A minibinder against a Clostridium methyltransferase

Target sequence, possibly a single domain of the enzyme: MNNREFFNSLAYKWDEMCHHDDKKIRKILQLSDIEKGSKILDIGTGTGILISYLLEKSPSKLVAVDISENMIEVAREKYKKENVEFVVSDIMNFNEGRYDYSATRCNVKSVA

Starting minibinder, 78 residues: MPSEIEYLYARDEDGNEVEADVLARPNDDGTATVRVFPDSERALRSRRMRREIDAALRVVRRYARRRRLRIRVKYEII

Structure prediction before any mutation:
Amino acid sequence: MNNREFFNSLAYKWDEMCHHDDKKIRKILQLSDIEKGSKILDIGTGTGILISYLLEKSPSKLVAVDISENMIEVAREKYKKENVEFVVSDIMNFNEGRYDYSATRCNVKSVA
Amino acid sequence: MPSEIEYLYARDEDGNEVEADVLARPNDDGTATVRVFPDSERALRSRRMRREIDAALRVVRRYARRRRLRIRVKYEII
């Protein structure tokens, strides 16, 4: 197994360990009233947990930020066919661009 | 003011994981609605989670004061 396959295996286990409630996420995003063509910022994206839900809103721009290069590599592979900009950056001090909607997940479960 | 959601996480005194989301949404009428979504009654009663929620609300209230937005806070377990 090459390093990429090993790394993807860890990312897959990470997604299994990071429980997320599909109905809860969809309800919250419905109440957010995100308009088609919105510029969206996803801070603390991890392996891209919210990205599929956010893409359903047809954003004009989706920027996904995480401090972990490894998490971003997994998310970038998962969404390689989508128009998502991935940034490895300190999520506590990220202040680039202007956005219509932002999601922040800075203090996540310590599952590892 | 953009709309925003913040995910909150804590462990309670028993070591159980508790979560919440805080959604702040400005309206077109000079108000903003803030919805707090604890994931359970345990999360709502958690001392650690209440601190996280209060910190998030302080940030939203500070922003609203500067923009002269009237805030309504609603809680809903979902």

The site combined a strand and a helix of the target. The binder's first strand paired with target D100, S102 and T104 through backbone hydrogen bonds, while its sheet rested against the helix carrying target I28, L31 and S32. Target K24, K27, D33 and K109 formed salt bridges around the edges. All structures and binding outcomes described here were computed rather than measured. Each design was made from, and compared with, the parent sequence, meaning the best one found up to that point.

Introduced together, E6→H and E19→S were a predicted setback for binding. Position 6, on the binder's first strand, only grazed target T104 with either side chain. On the second strand, E19 had formed a salt bridge with target K109, whereas the short, neutral serine merely brushed target K24. Binder E17 also lost touch with K109. The missing charge pair may explain the result, though neither mutation was tested alone.

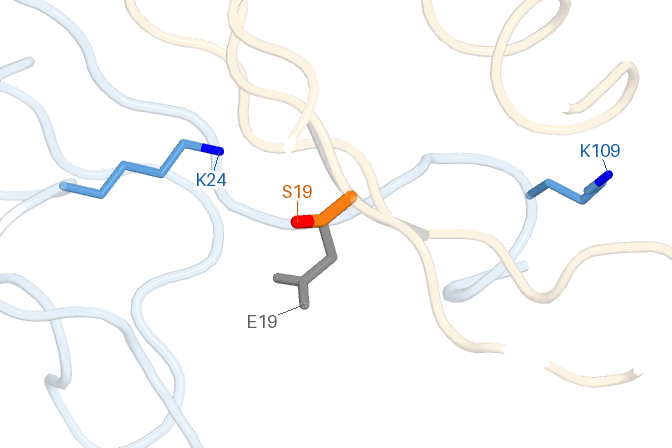
E19→S beside target K24 and K109, with the old side chain in gray, the new one in orange and target residues in blue. The close-ups each come from a single predicted structure, whose polar contacts are dashed; the text counts only contacts that most of the models share.

For S3→V with E4→K, the prediction was enhanced binding. Valine, which favors strands, kept the backbone hydrogen bonds to target D100 and S102 and the contact with Y101, and added packing on S32. Binder E4 had hardly touched the target, but lysine formed a salt bridge with target E96. Either could have supplied the gain, and both entered the parent sequence.

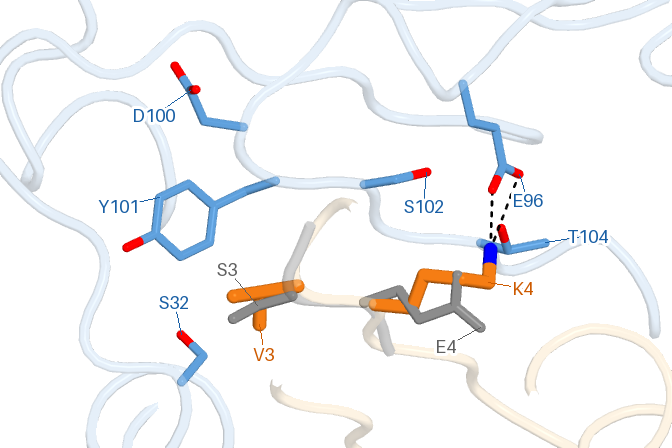
S3→V and E4→K with target S32, E96, D100, Y101 and S102.

The pair E17→L and Y63→W was predicted to be strongly affinity-reducing. Leucine on the second strand gave up the salt bridge to target K109 and only skimmed target M17 and C18. In the binder's second helix, Y63 had hydrogen-bonded to target E96, while the bulkier tryptophan made no lasting contact. The binder shifted, and its Y9 left target V108 and K109.

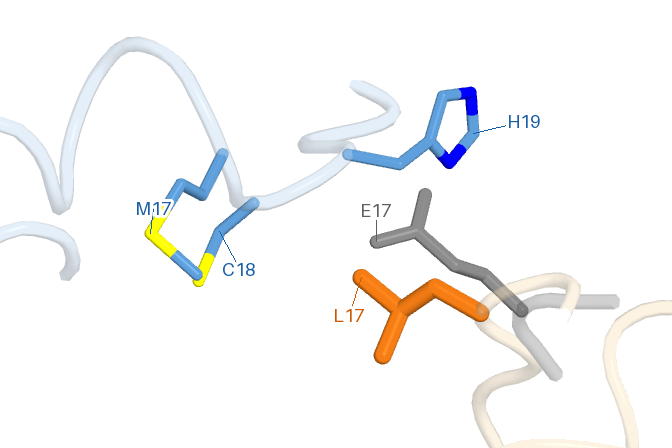
E17→L near target M17, C18 and H19, with the old binder laid onto the new pose.

Versus the parent sequence, the Y7→D and Y9→H variant was probably the weaker binder in the predictions. Aspartate retained the first strand's backbone pairing with target T104 and its packing on R105. Y9 had rested on target N107, V108 and K109, but the smaller histidine scarcely reached C106 and N107. Replacing both tyrosines with more polar residues plausibly buried less nonpolar surface.

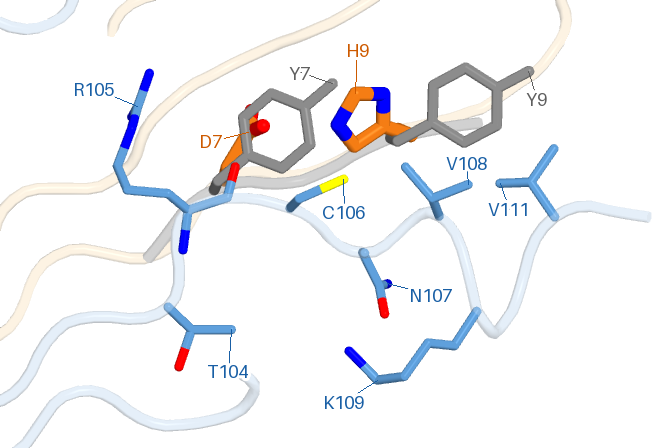
Y7→D and Y9→H along target residues T104 to K109.

The Y9→W and E52→L variant, set against the parent sequence, was predicted to be a much weaker binder. Tryptophan exchanged the packing on target N107, V108 and K109 for a backbone hydrogen bond with C106. Position 52, in the second helix, had made no steady contact, and as leucine it settled on target V108. The larger ring may have fitted poorly, but its share of the loss could not be separated.

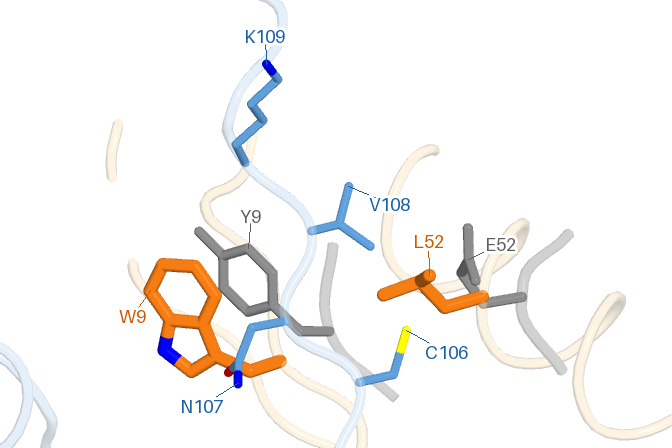
Y9→W and E52→L with target C106, N107, V108 and K109.

In this binder, K4→Q with L23→R sharply reduced predicted binding. The complex could not be modelled with confidence, so the new contacts were unknown. Glutamine removed the charge that had paired with target E96, and arginine put a charge on the second strand where leucine had lain against target L31 and S32. Either change could have unsettled the interface.

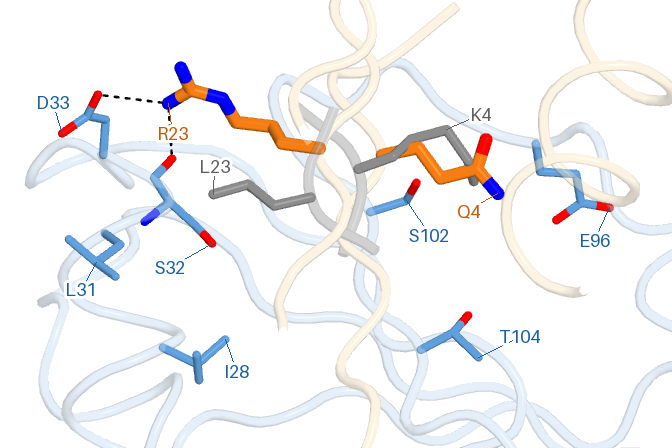
K4→Q and L23→R with target I28, L31, S32, D33 and E96.

On its own, R25→Q was a roughly neutral change for predicted binding and was not retained. Arginine on the second strand had hydrogen-bonded to the backbone of target S32, and glutamine reached the backbones of both L31 and S32. A neutral donor apparently served as well as a charged one. Binder Y9 and E17 lost their contacts with target K109 at no evident cost.

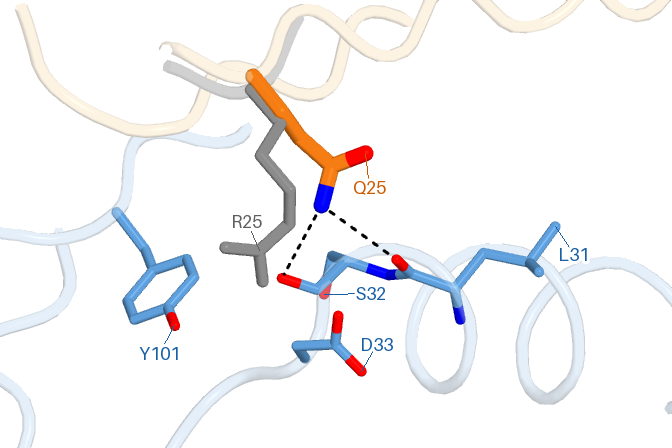
R25→Q beside target L31, S32 and D33.

The prediction for Y7→E was reduced binding. Glutamate preserved the contacts with target T104 and R105, and added salt bridges to R105 and K109 and a hydrogen bond to the C106 backbone. Binder Y9, however, lost target V108. Charged groups pay to shed their water, and the new polar contacts evidently did not make up for losing the aromatic ring.

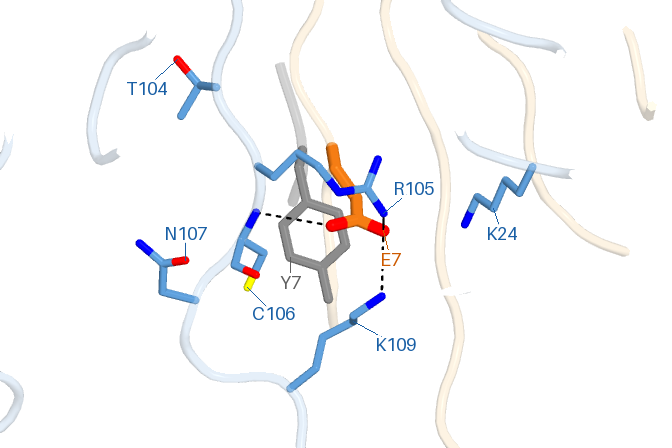
Y7→E with target T104, R105, C106 and K109.

The single mutation L23→K was modelled as strongly affinity-reducing. Lysine formed a salt bridge with target D33 and a hydrogen bond to the S32 backbone, but abandoned the leucine's packing on target L31, and the binder moved. Together with the arginine design, this suggested that position 23 needed a nonpolar side chain against the helix.

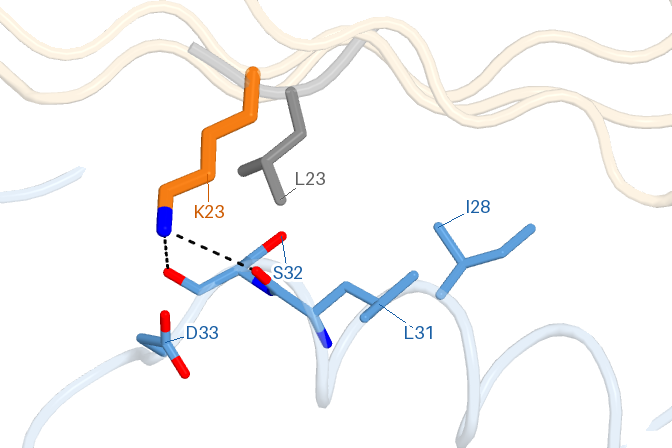
L23→K with target I28, L31, S32 and D33.

Compared with the parent sequence, I5→V was expected to give the weaker binder. The first strand's hydrogen bonds to target S102 and T104 survived, but the side chain packed on target I28 and Y101 instead of S32 and A103. Valine is one carbon shorter and probably filled the space between the target's helix and strand less completely.

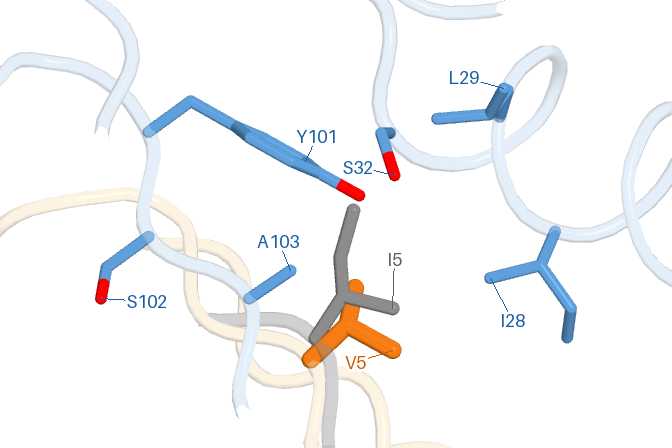
I5→V among target I28, S32, Y101 and A103.

The V3→R and Y7→E variant came out as a weaker predicted binder than the parent sequence. It adopted a different pose, in which neither position held a steady contact, and their backbone pairing with target D100, S102 and T104 disappeared. Y7→E alone had preserved its pairing, so the arginine, by itself or in combination, probably caused the displacement.

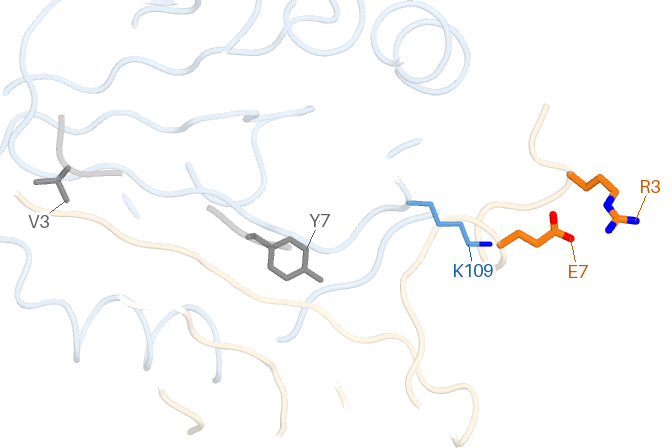
V3→R and Y7→E with target K109, the old binder laid onto the new pose.

Together, L23→Q and F37→M greatly reduced predicted binding. Glutamine still touched target L31 and hydrogen-bonded to S32 and the I28 backbone. On the third strand, F37 had covered target I28 and L31, whereas methionine reached only I28. Both mutations thinned the nonpolar cover over the helix, and the new hydrogen bonds apparently did not compensate.

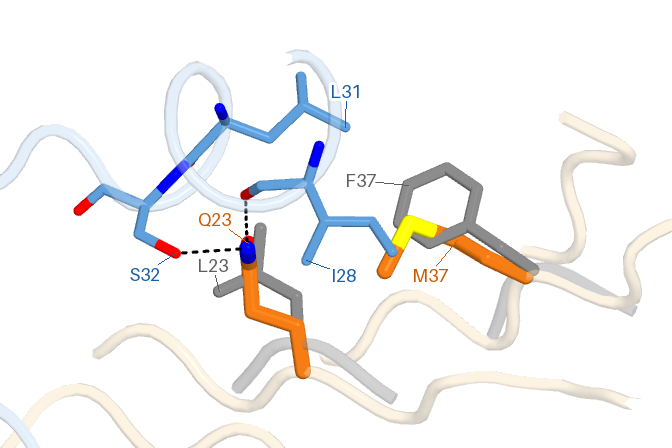
L23→Q and F37→M against target I28, L31 and S32.

Introduced alone, E52→A was a predicted setback. Neither side chain made steady contact with the target from the second helix, yet the pose shifted and binder Y9 and E17 lost target K109. The same losses had been harmless with R25→Q, so the contacts did not explain this result.

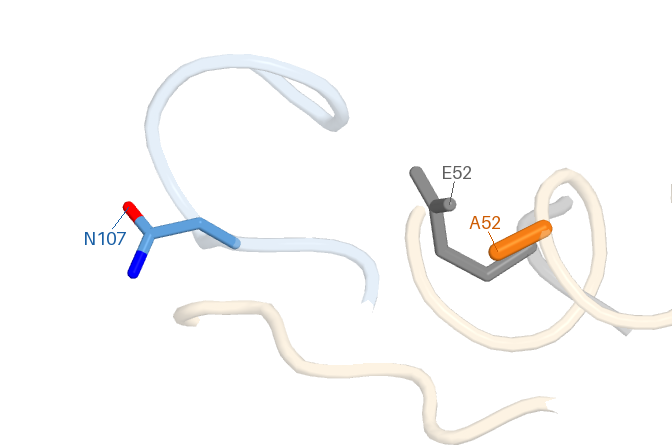
E52→A near target N107.

For V3→P with I78→L, the calculation indicated reduced binding. Proline kept target Y101 and the hydrogen bonding to S102, but lost the packing on S32 and the backbone bond to D100, as might be expected of a residue without an amide hydrogen. At the binder's C terminus, leucine extended the contact from target I28 to K24 and K27. The frayed strand pairing was the likelier cause.

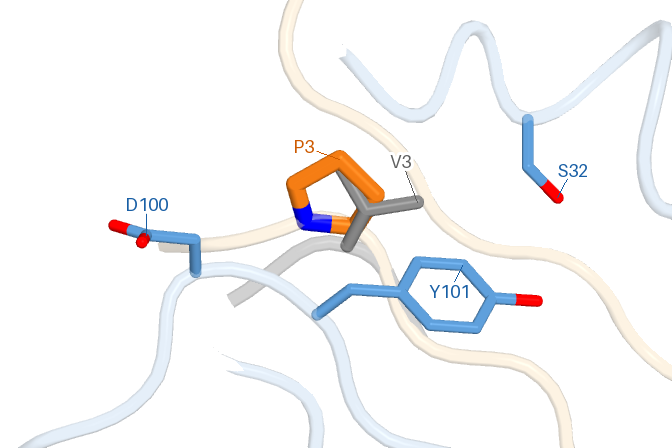
V3→P with target S32, D100 and Y101.

The mutation D21→E was predicted to be affinity-reducing. The longer side chain on the second strand stayed on target I28 and added packing and a salt bridge with target K24. Elsewhere, binder I5 lost target S32 and binder E6 lost target T104. The extra length may have disturbed the fit, although the contacts gave no clear reason.

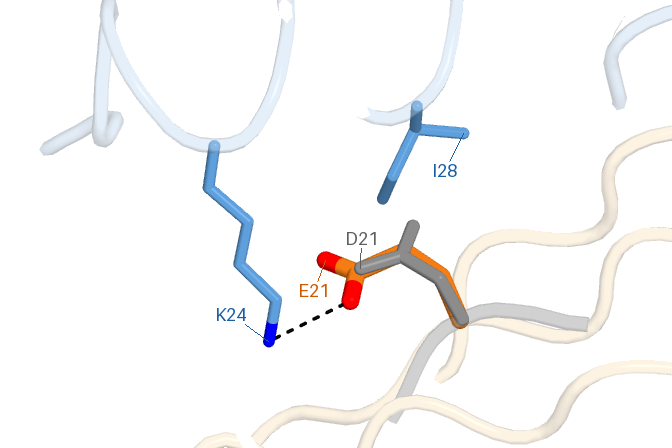
D21→E with target K24 and I28.

Versus the parent sequence, the L23→I variant was predicted to be the stronger binder. Isoleucine kept target L31 and S32 and also reached I28, while binder I5 gained target L29 and binder P2 gained target D100 and S102. Branching next to the backbone suits a strand, and here it seemed to seat the sheet more snugly without adding polarity. The design became the parent sequence despite losing the bonds from binder E17 to target K109 and from binder Y63 to target E96.

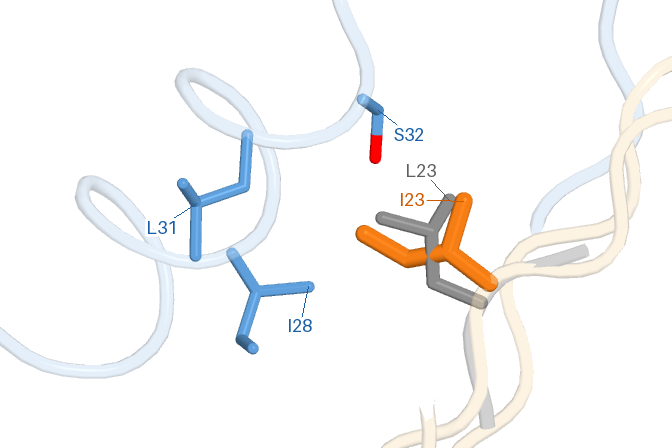
L23→I against target I28, L31 and S32.

The V3→Q and F37→L variant, set against this new parent sequence, was a far weaker binder in the prediction. Glutamine preserved the strand pairing and the contact with target Y101, and added packing and a hydrogen bond at target S32. Leucine, like methionine before it, held target I28 but lost L31. That recurring gap pointed to a need for the phenylalanine ring, though position 37 was never changed alone.

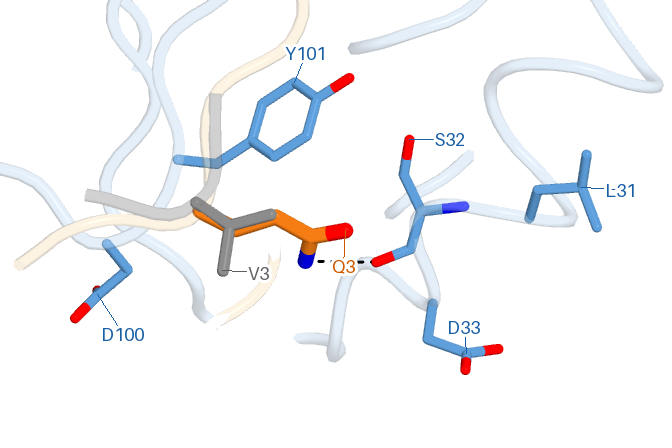
V3→Q with target L31, S32, D33, D100 and Y101.

In this binder, Y7→F with E19→Q boosted predicted binding. Tyrosine had packed on target R105, while phenylalanine also nestled among target H20, I25, I28, L29 and L50, and extended the backbone pairing from T104 to C106. Removing the hydroxyl probably let the ring settle into this largely nonpolar pocket. Binder E19 had no steady contact in this parent, but glutamine packed on target H20 and hydrogen-bonded to the backbone of target H19. Binder Y9 now lay on target W14 and M17. Both mutations were kept, with their separate contributions unresolved.

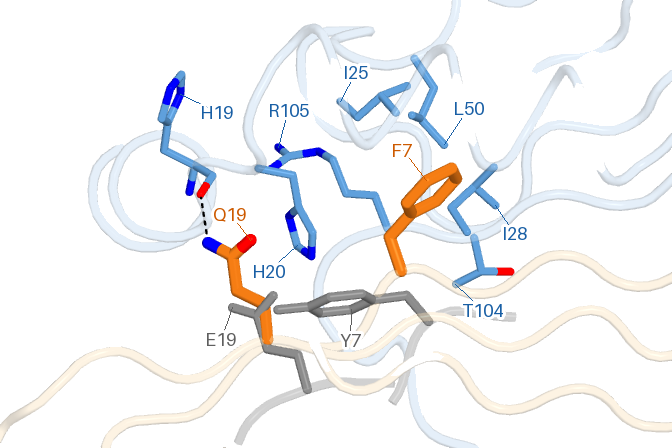
Y7→F and E19→Q with target H19, H20, I25, I28, L50, T104 and R105.

That design was the best overall. It carried S3→V, E4→K, Y7→F, E19→Q and L23→I, had a confidently modelled interface, and was predicted to bind far better than the starting minibinder.

Final sequence: MPVKIEFLYARDEDGNEVQADVIARPNDDGTATVRVFPDSERALRSRRMRREIDAALRVVRRYARRRRLRIRVKYEII

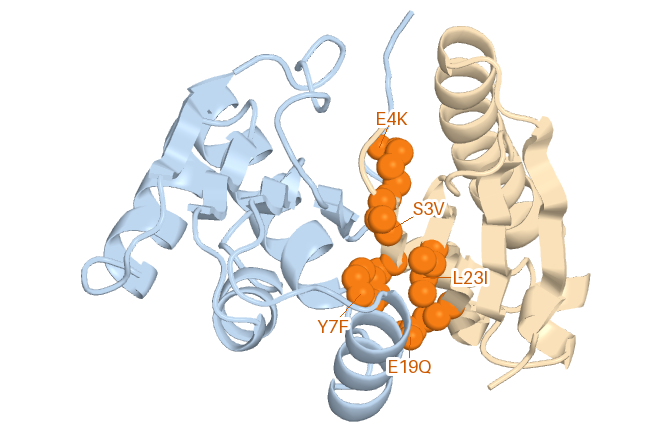
The whole final complex, with the target in pale blue, the binder in pale orange and side chains that differ from the start as orange spheres.

The predictions favored a binder whose first strand paired with the target backbone from D100 to C106 and presented nonpolar side chains: valine at 3, isoleucine at 5 and phenylalanine at 7, in the pocket formed by target I25, I28, L29 and L50. Isoleucine at binder position 23 and phenylalanine at 37 covered target I28 and L31, and tyrosine at 9 packed on target W14, M17 and C18. Polar residues suited the rim, where binder K4 and Y63 met target E96, binder Q19 met target H19 and H20, binder D21 met target K24, and binder E52 finally reached target N107 and K109. Position 25 accepted either arginine or glutamine.

The predictions disfavored acidic residues at binder position 7, charged or polar ones at 23, a shorter side chain at 5, a longer one at 21 and alanine at 52. On the evidence of paired mutations only, they also disfavored proline or long polar residues at 3 and the replacement of Y9 or F37. Above all, they favored close nonpolar packing and intact strand pairing over extra salt bridges or hydrogen bonds gained at their expense.